Nanobody design against a Haladaptatus beta-helix protein

Target, a right-handed parallel beta-helix repeat-containing protein from Haladaptatus (possibly one domain of it): MINASHVTVNGSGHTIKGRGVTDTTGVLVDNASGVSDVTIHSVRVVRWNRAIHVSNASSVTVRNVSAVRSTEGITVWNSSNVSIEHSRSARNLFGILVDNRSENVDYSTLHYYENQLNSTRGRGQVSS

Starting binder, a 125-residue nanobody: QVQLVETGGGLVQAGGSLRLSCAASGRTSGINAMAWFRQAPGTEREFVALIKRDGSTIYADSVKGRFVISRDNDKNMAYLQMNSLKSEDTAIYYCGAIYFDEDDDDEDSGPELYWGQGTQVTVSS

Co-folded model of the target and the binder:
């Protein structure tokens, strides 16, 4: 979990592999008070419920990453100025999922391969 | 390995309500999430709503505030309560199940998606 501002996470080309069970997240950027200025790069994130999840954040760069074989490849919730650069989303249910509260989300260089849905706009909600 | 049957479709006037049901059978212990999708003639299949095993939900923006997805894990059922229906909601609604086999240690396996046959919803005005 990345819950602090001014953080760079370099995966060094390594793979972070999950078990795909409910409520698992590979890379999480989130803080209820907000986080800003976060960079995540050079990592493969495989077989999670959420591979890469960005929430309540601003000025986030996701570069040279792969989100693979997950329920949600890349998700962006309630965030602004998010750039997903030279990255790949493959064999997920959702390739990328962006909610309406998020603004200025650029994923024009995100490459898709064999997702059930490449790009979806929606909003998450907890219910019981 | 998983079979899905939708029920509850039909004809309804704009502004009305309808409740869809989806029953899953087979190897249901591996179902991680259940979802609703829809497809109108001449369009691509559109995501509607998803509910995970823990009860958390995702809604498409086009239905937020009008539709409520729920599930009964003991009965392997998912439901879609559709309120304030509009003519744009006319489509075939498909139930989907996202399956991970929790007994399978194969690290190359990923989520599988199973679909029902669909149920027609028609909203007249």
């Amino acid at each position: 979990m990345i819950n602090a501002s001014h953080v760079t996470v370099n995966g060094s080309g390594h793979t972070i592999k999950g078990r795909g069970v409910t409520d698992t997240t590979g890379v999480l950027v989130d803080n209820a008070s907000g986080v800003s200025d976060v960079t995540i790069h050079s990592v493969r994130v495989v077989r999670w419920n959420r591979a890469i999840h960005v929430s309540n954040a601003s000025s986030v760069t996701v570069r040279n990453v792969s989100a693979v074989r997950s329920t949600e490849g890349i998700t962006v919730w309630n965030s602004s100025n998010v750039s997903i650069e030279h990255s790949r989303s493959a064999r997920n249910l959702f390739g990328i999922l962006v909610d309406n509260r998020s603004e200025n989300v650029d994923y024009s260089t995100l490459h898709y391969y064999e997702n059930q849905l490449n790009s979806t706009r929606g909003r998450g909600q907890v219910s019981s | 390995q998983v079979q899905l049957v939708e029920t509850g479709g039909g004809l309804v006037q704009a502004g009305g309500s309808l409740r869809l049901s989806c029953a899953a059978s087979g190897r249901t212990s591996g179902i991680n999430a259940m979802a609703w999708f829809r497809q109108a003639p001449g369009t691509e299949r559109e995501f509607v709503a998803l509910i995970k095993r823990d009860g958390s939900t995702i809604y498409a923006d086009s239905v937020k505030g009008r539709f409520v997805i729920s599930r009964d894990n003991d009965k392997n059922m998912a439901y879609l309560q559709m309120n304030s229906l509009k003519s744009e909601d006319t489509a075939i609604y498909y139930c989907g199940a996202i399956y991970f086999d929790e007994d399978d240690d194969d690290e190359d396996s990923g989520p599988e998606l199973y679909w029902g046959q669909g149920t027609q919803v028609t909203v007249s005005s």

The site ran from a basic patch on the target (K17, R47, R69, R91), past polar loops (G20 to D23, N49, T71, E72), to a hydrophobic patch (L93, F94, L97, L117) and the segment from T120 to S127. Binder CDR3 lay by the basic patch, CDR1 and CDR2 met the polar loops, and CDR2 and the framework covered much of the rest.

Below, target residues are marked as such, and all others are the binder's. Numbering is sequential along each chain and follows no antibody scheme. Every structure and outcome here was computed, and none was measured. Each round modified the parent, the best design so far, which at first was the starting nanobody.

1. I58E/G110Y changed a CDR2 residue resting on target L97 and a CDR3 glycine that grazed target R69. With both in place, the binder was predicted to fall far short of the parent. It could not be placed reliably on the target. A charge on the hydrophobic patch may have been costly, as may bulk at 110.

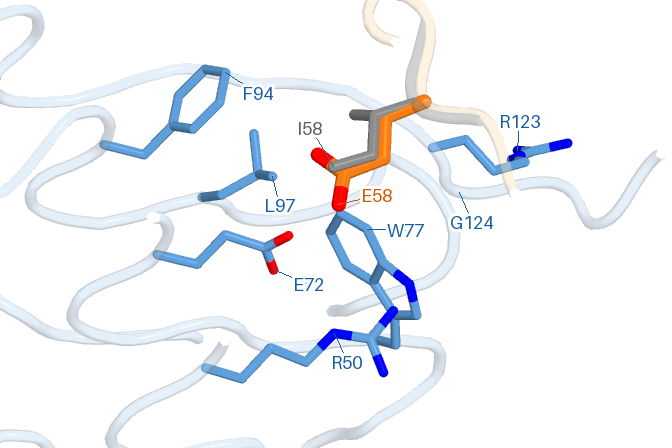
I58E laid onto the parent's pose near target F94 and L97, with the old side chain gray, the new one orange and target residues blue. Each close-up shows one of several predicted models, with close polar atoms joined by dashes; some don't hold up in repeat predictions, and the text doesn't count them.

2. N32M/T57I/I58R replaced N32, which hydrogen-bonded to target G20 and T22, T57, which brushed target G124 to V126, and I58 on target L97. The changes sharply reduced predicted affinity. No dependable pose emerged, but losing the polar group at 32 and putting a charge at 58 were both plausible causes.

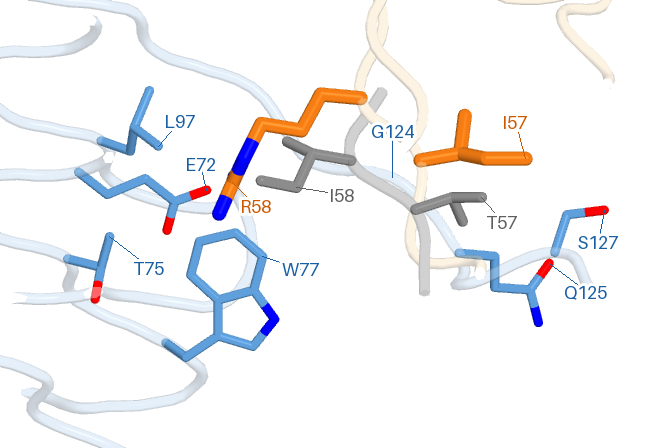
I58R and T57I with target W77, L97 and Q125.

3. I51H/G55S/G110N altered I51, which had no lasting target contact, and two glycines lightly touching target S127 and R69, respectively. The prediction was a probably worse binder. Its placement was uncertain, and with so little contact to lose, the cost may have lain in loop shape.

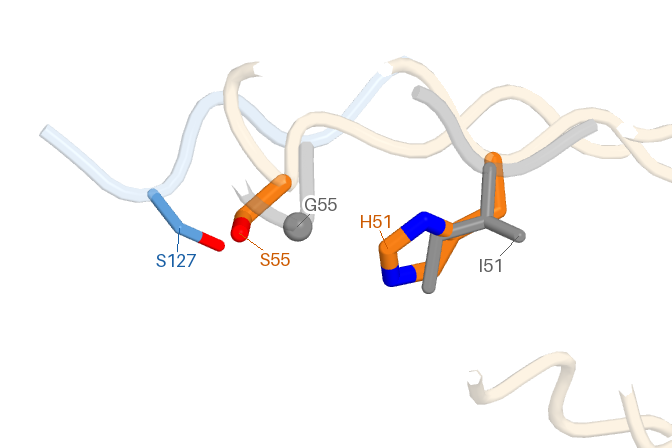
G55S and I51H with target S127.

4. Y59L/F100S/E107I involved Y59, whose backbone paired with that of target R123, F100, which lay against target G20, and E107, which skimmed target K17. With these in place, the modelled binder appeared to underperform the parent. It had no clear pose. Serine may have been too small to cover target G20, though its effect was not isolated.

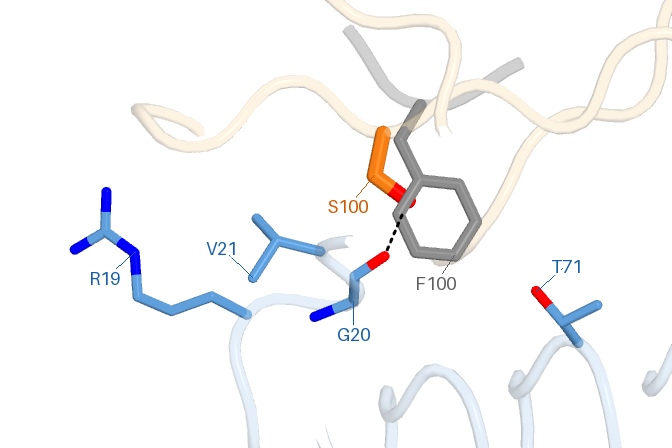
F100S beside target R19, G20 and V21.

5. S109T/G110D/P111V rewrote a stretch along target R69, where S109 also hydrogen-bonded to target R47 and P111 leaned on target S70. The changes compromised predicted affinity. The new contacts could not be established, but replacing adjacent glycine and proline residues may have reshaped CDR3.

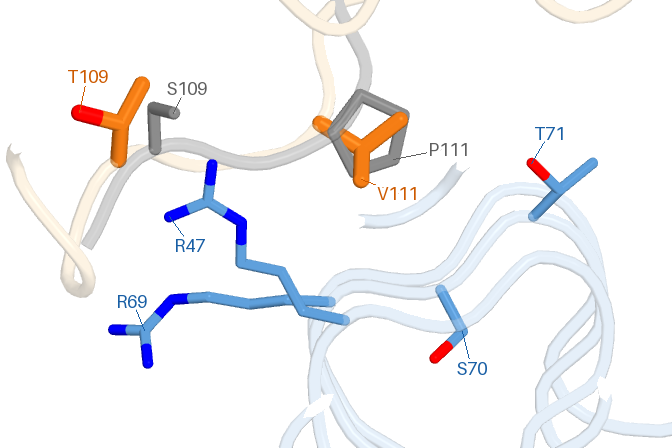
P111V and S109T with target R47, R69 and S70.

6. L50M/D108I changed the leucine against target F94 and an aspartate just reaching target R69. The variant was computed to be a probably weaker binder. No trustworthy pose was found. Methionine may have fitted the ring less well, or the basic patch may have favored an acid at 108.

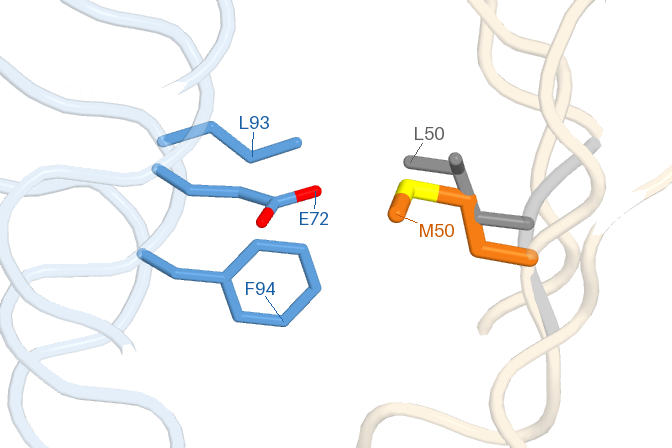
L50M with target E72, L93 and F94.

7. G55A/F100W enlarged the residues next to target S127 and G20, respectively. With the pair in place, the binder was predicted to match the parent, which was retained. W100 extended to target R47, R69 and S70, and D108 gained a salt bridge to target R91, while S109 lost its hydrogen bond to target R47. Broader contact brought no evident benefit.

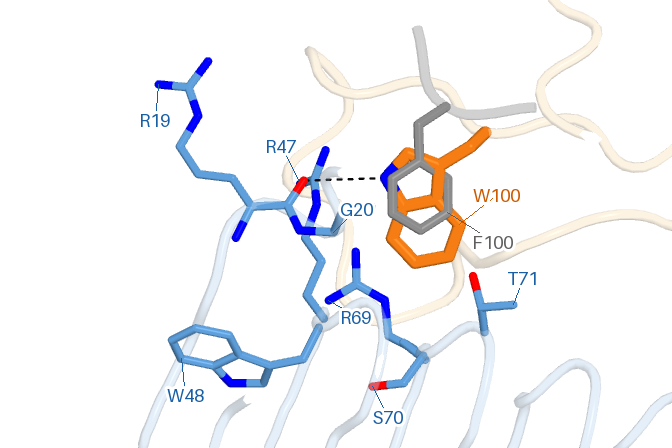
F100W among target G20, R47, R69 and S70.

8. I58Y/S109Y/G110D replaced I58 on target L97, S109, bonded to target R47 and R69, and G110 at the edge of target R69. The changes lowered expected affinity. The binding geometry was unresolved, so crowding by the larger side chains remained only a possibility.

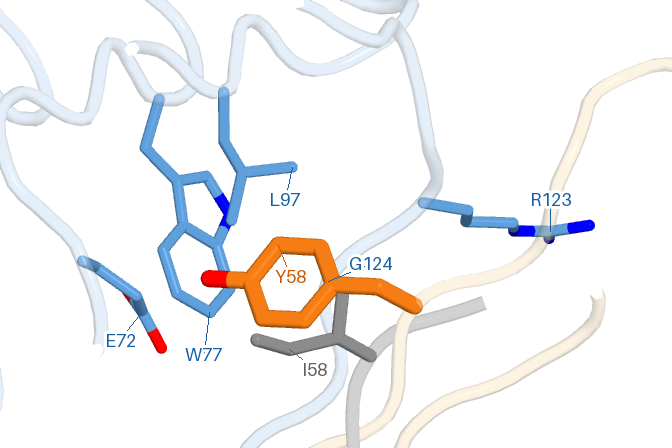
I58Y near target E72, W77 and L97.

9. D54N/G55S/G110L neutralized D54, which sat against target T22 and the like-charged target D23, and replaced the glycines near target S127 and R69. This was probably a worse binder, by prediction. It found no settled position. Any relief of repulsion may have been outweighed by losing the flexible glycines.

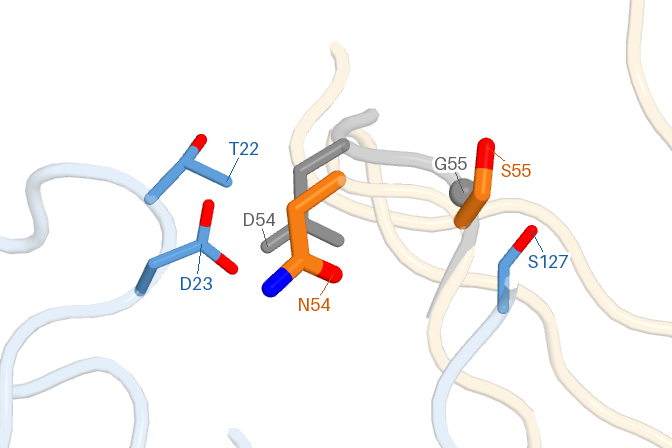
D54N and G55S with target T22, D23 and S127.

10. K52W/Y59E/L113H changed K52, salt-bridged to target E72 but close to the positive target R50, along with Y59 by target R123 and L113 on target Q116. With all three in place, modelled binding appeared level with the parent's, and none was kept. W52 rested on target E72, E59 kept its backbone bond and added a salt bridge to target R123, and H113 also reached target L93. These gains may have offset the lost bridge.

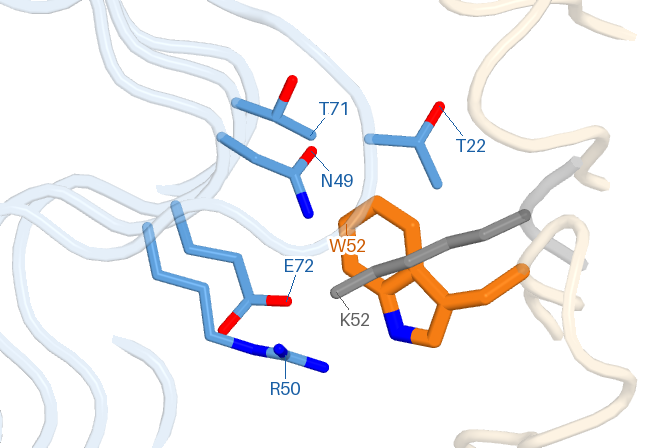
K52W with target N49, R50 and E72.

11. F100W/S109Y/G110D altered F100 on target G20, S109, bonded to target R47 and R69, and the neighboring G110. The combination weakened predicted affinity and left the pose in doubt. Since W100 had been tolerated in round 7, suspicion fell on S109Y/G110D, shared with round 8.

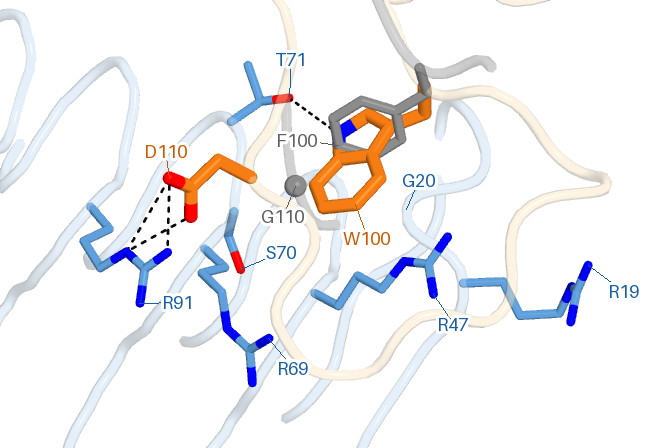
F100W and G110D with target G20, R69 and R91.

12. K52N/Y59W/G110A replaced the lysine paired with target E72, the tyrosine backbone-bonded to target R123 and the glycine near target R69. The set was predicted to be probably neutral and was not carried forward. N52 made only faint contacts, while W59 kept the backbone bond and lay against target R123 and Q125. As in round 7, D108 bridged to target R91 and S109 released target R47. Alanine seemed small enough for position 110.

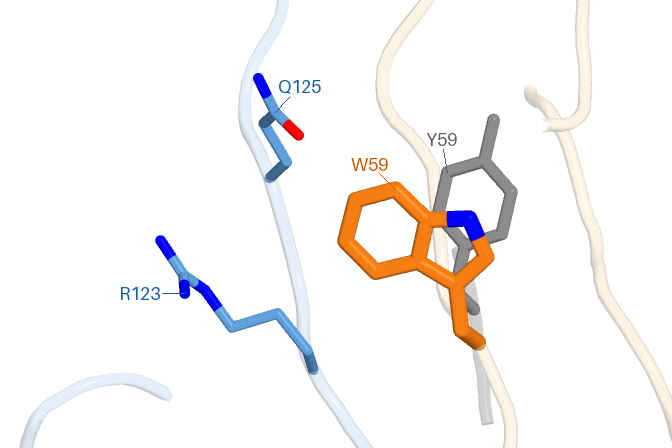
Y59W beside target R123 and Q125.

13. I98V/E107Q/S109D shortened I98 on target L93 and changed E107, near target K17, and S109, bonded to target R47 and R69. With these in place, the binder was expected to equal the parent, which again stayed. V98 scarcely reached target L93, and D109 lost the bond to target R47. New backbone bonds from Q107 to target R69 and from E102 to target R19 may have compensated.

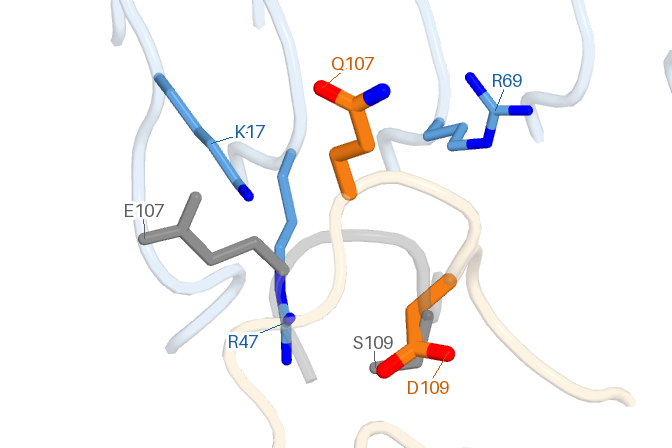
S109D and E107Q with target K17, R47 and R69.

14. I58Y/F100Y put tyrosines at the positions contacting target L97 and G20. The pair reduced computed affinity. No reliable complex was obtained. Every variant lacking I58 had lost ground, which suggested a need for its aliphatic shape, although it was never changed alone.

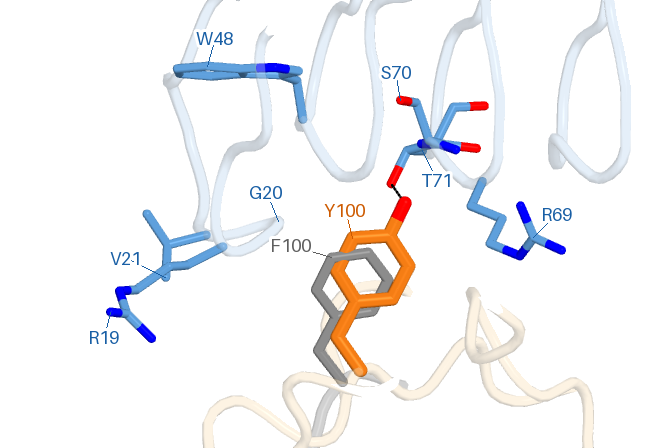
F100Y near target G20, W48 and T71.

15. G55L/F100D/D105I changed F100 on target G20 and two residues in marginal contact, G55 with target S127 and D105 with target R19. The prediction pointed to a poorer binder. Without a credible pose, contacts could not explain it. Bulk at 55 and a short, charged residue at 100 were both candidates.

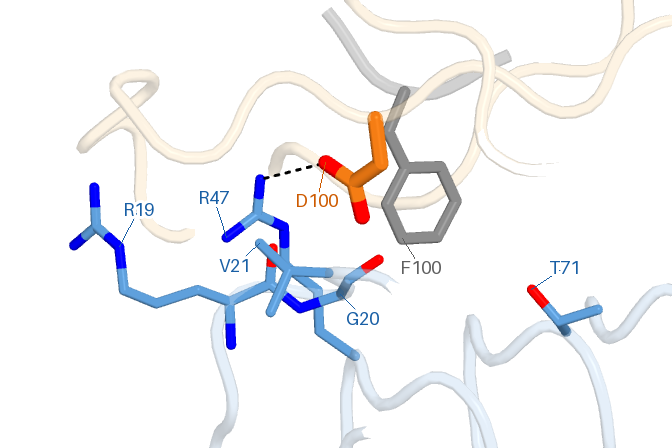
F100D with target R19, G20 and R47.

16. K52Y/S56L/D108E replaced K52, between target E72 and R50, S56, which brushed target Q125 to S127, and D108, at the fringe of target R69. With these in place, the binder was predicted to outbind the parent by a wide margin, and it became the new parent. Y52 hydrogen-bonded to target E72 and nestled against target T22, N49 and T71. E108 formed a salt bridge with target R91, and L56 only grazed target R50. Tyrosine plausibly removed the repulsion from target R50 while offering both packing and a hydrogen bond, which neither tryptophan nor asparagine had done. The three contributions were not separated.

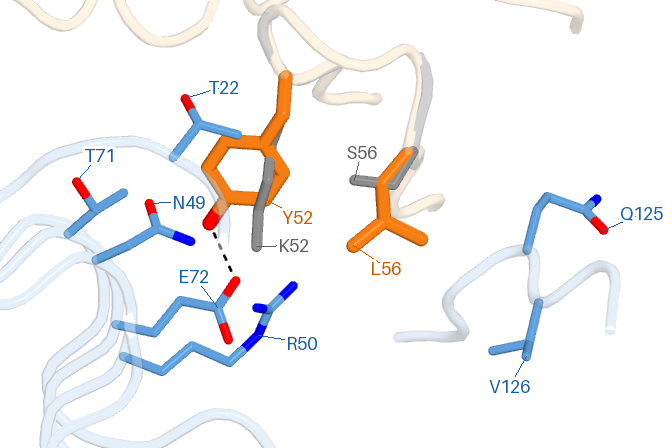
K52Y and S56L with target T22, N49, R50 and E72.

17. N32H/F100Q changed N32, hydrogen-bonded to target G20 and T22, and F100, which now lay against target G20 and R47. The pair boosted predicted affinity and was carried forward. H32 contacted and hydrogen-bonded to target T22 and T71. Q100 still covered target G20 and bonded to its backbone and to target T71. Elsewhere, D101 gained a salt bridge to target R69 and D61 a backbone bond to target R121, while some other CDR3 contacts lapsed. The two polar side chains may have suited the threonine hydroxyls and exposed backbone of these loops.

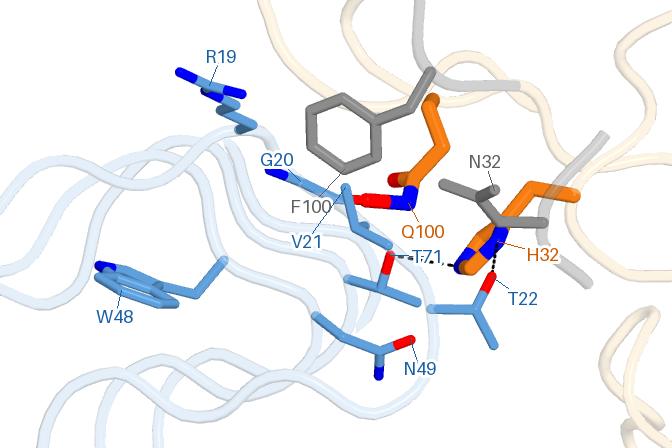
F100Q and N32H with target G20, T22 and T71.

18. Q100L/D103P/S109R replaced Q100, bonded to target G20 and T71, D103, backbone-bonded to target R69, and S109, by now only skimming target R69 and R91. The prediction was a probably better binder, and the changes were kept. L100 stayed on target G20 without the hydrogen bonds. P103 pressed against target R47, its backbone bonding to target K17 and R69, while R109 remained peripheral. D101 added a salt bridge to target R47, and H32 lost its bond to target T22 but reached target V21. Proline may have steadied CDR3 against the basic patch, though no variant tested it alone.

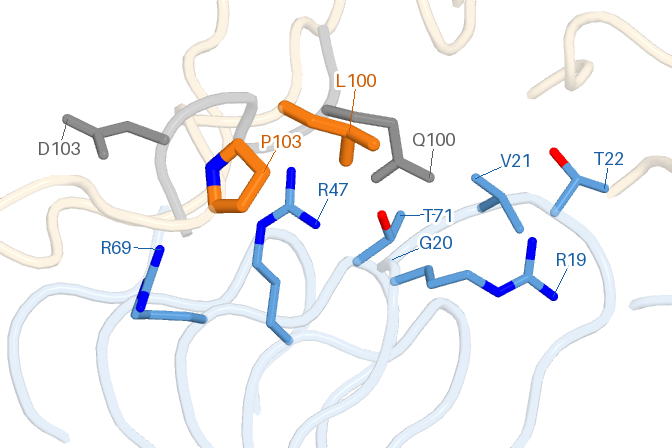
Q100L and D103P with target G20, R47 and R69.

The best design came from round 18 and carried N32H/K52Y/S56L/F100L/D103P/D108E/S109R. It was predicted to bind far better than the start, with a confidently modelled interface.

Final binder: QVQLVETGGGLVQAGGSLRLSCAASGRTSGIHAMAWFRQAPGTEREFVALIYRDGLTIYADSVKGRFVISRDNDKNMAYLQMNSLKSEDTAIYYCGAIYLDEPDDDEERGPELYWGQGTQVTVSS

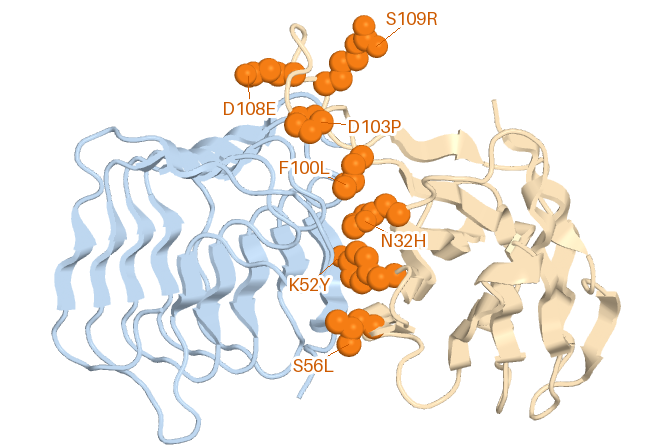
The final complex, with the target pale blue, the binder pale orange and side chains that differ from the start as orange spheres.

On the hydrophobic patch, the predictions favored keeping the nonpolar set of F37, F47, L50, I58 and I98. Beside it, T57, Y59 and D61 paired their backbones with target Q125, R123 and R121, which may explain why position 59 accepted both glutamate and tryptophan. At the polar loops, the favored residues were rings able to pack and hydrogen-bond at once: Y52 toward target N49 and E72, and H32 toward target N49 and T71. L56 added packing against target D23, V126 and S127 in the final model.

In CDR3, the predictions favored a medium-sized, uncharged residue at 100 over target G20, an acid at 101 to pair with target R47 and R69, and prolines at 103 and 111. Backbone bonds supplied much of the contact with the basic patch, and extra acids were no sure gain. The predictions argued against charge or tyrosine at 58, anything larger than alanine at 55 or 110, and serine or aspartate at 100. Each of these preferences was inferred from changes made in combination.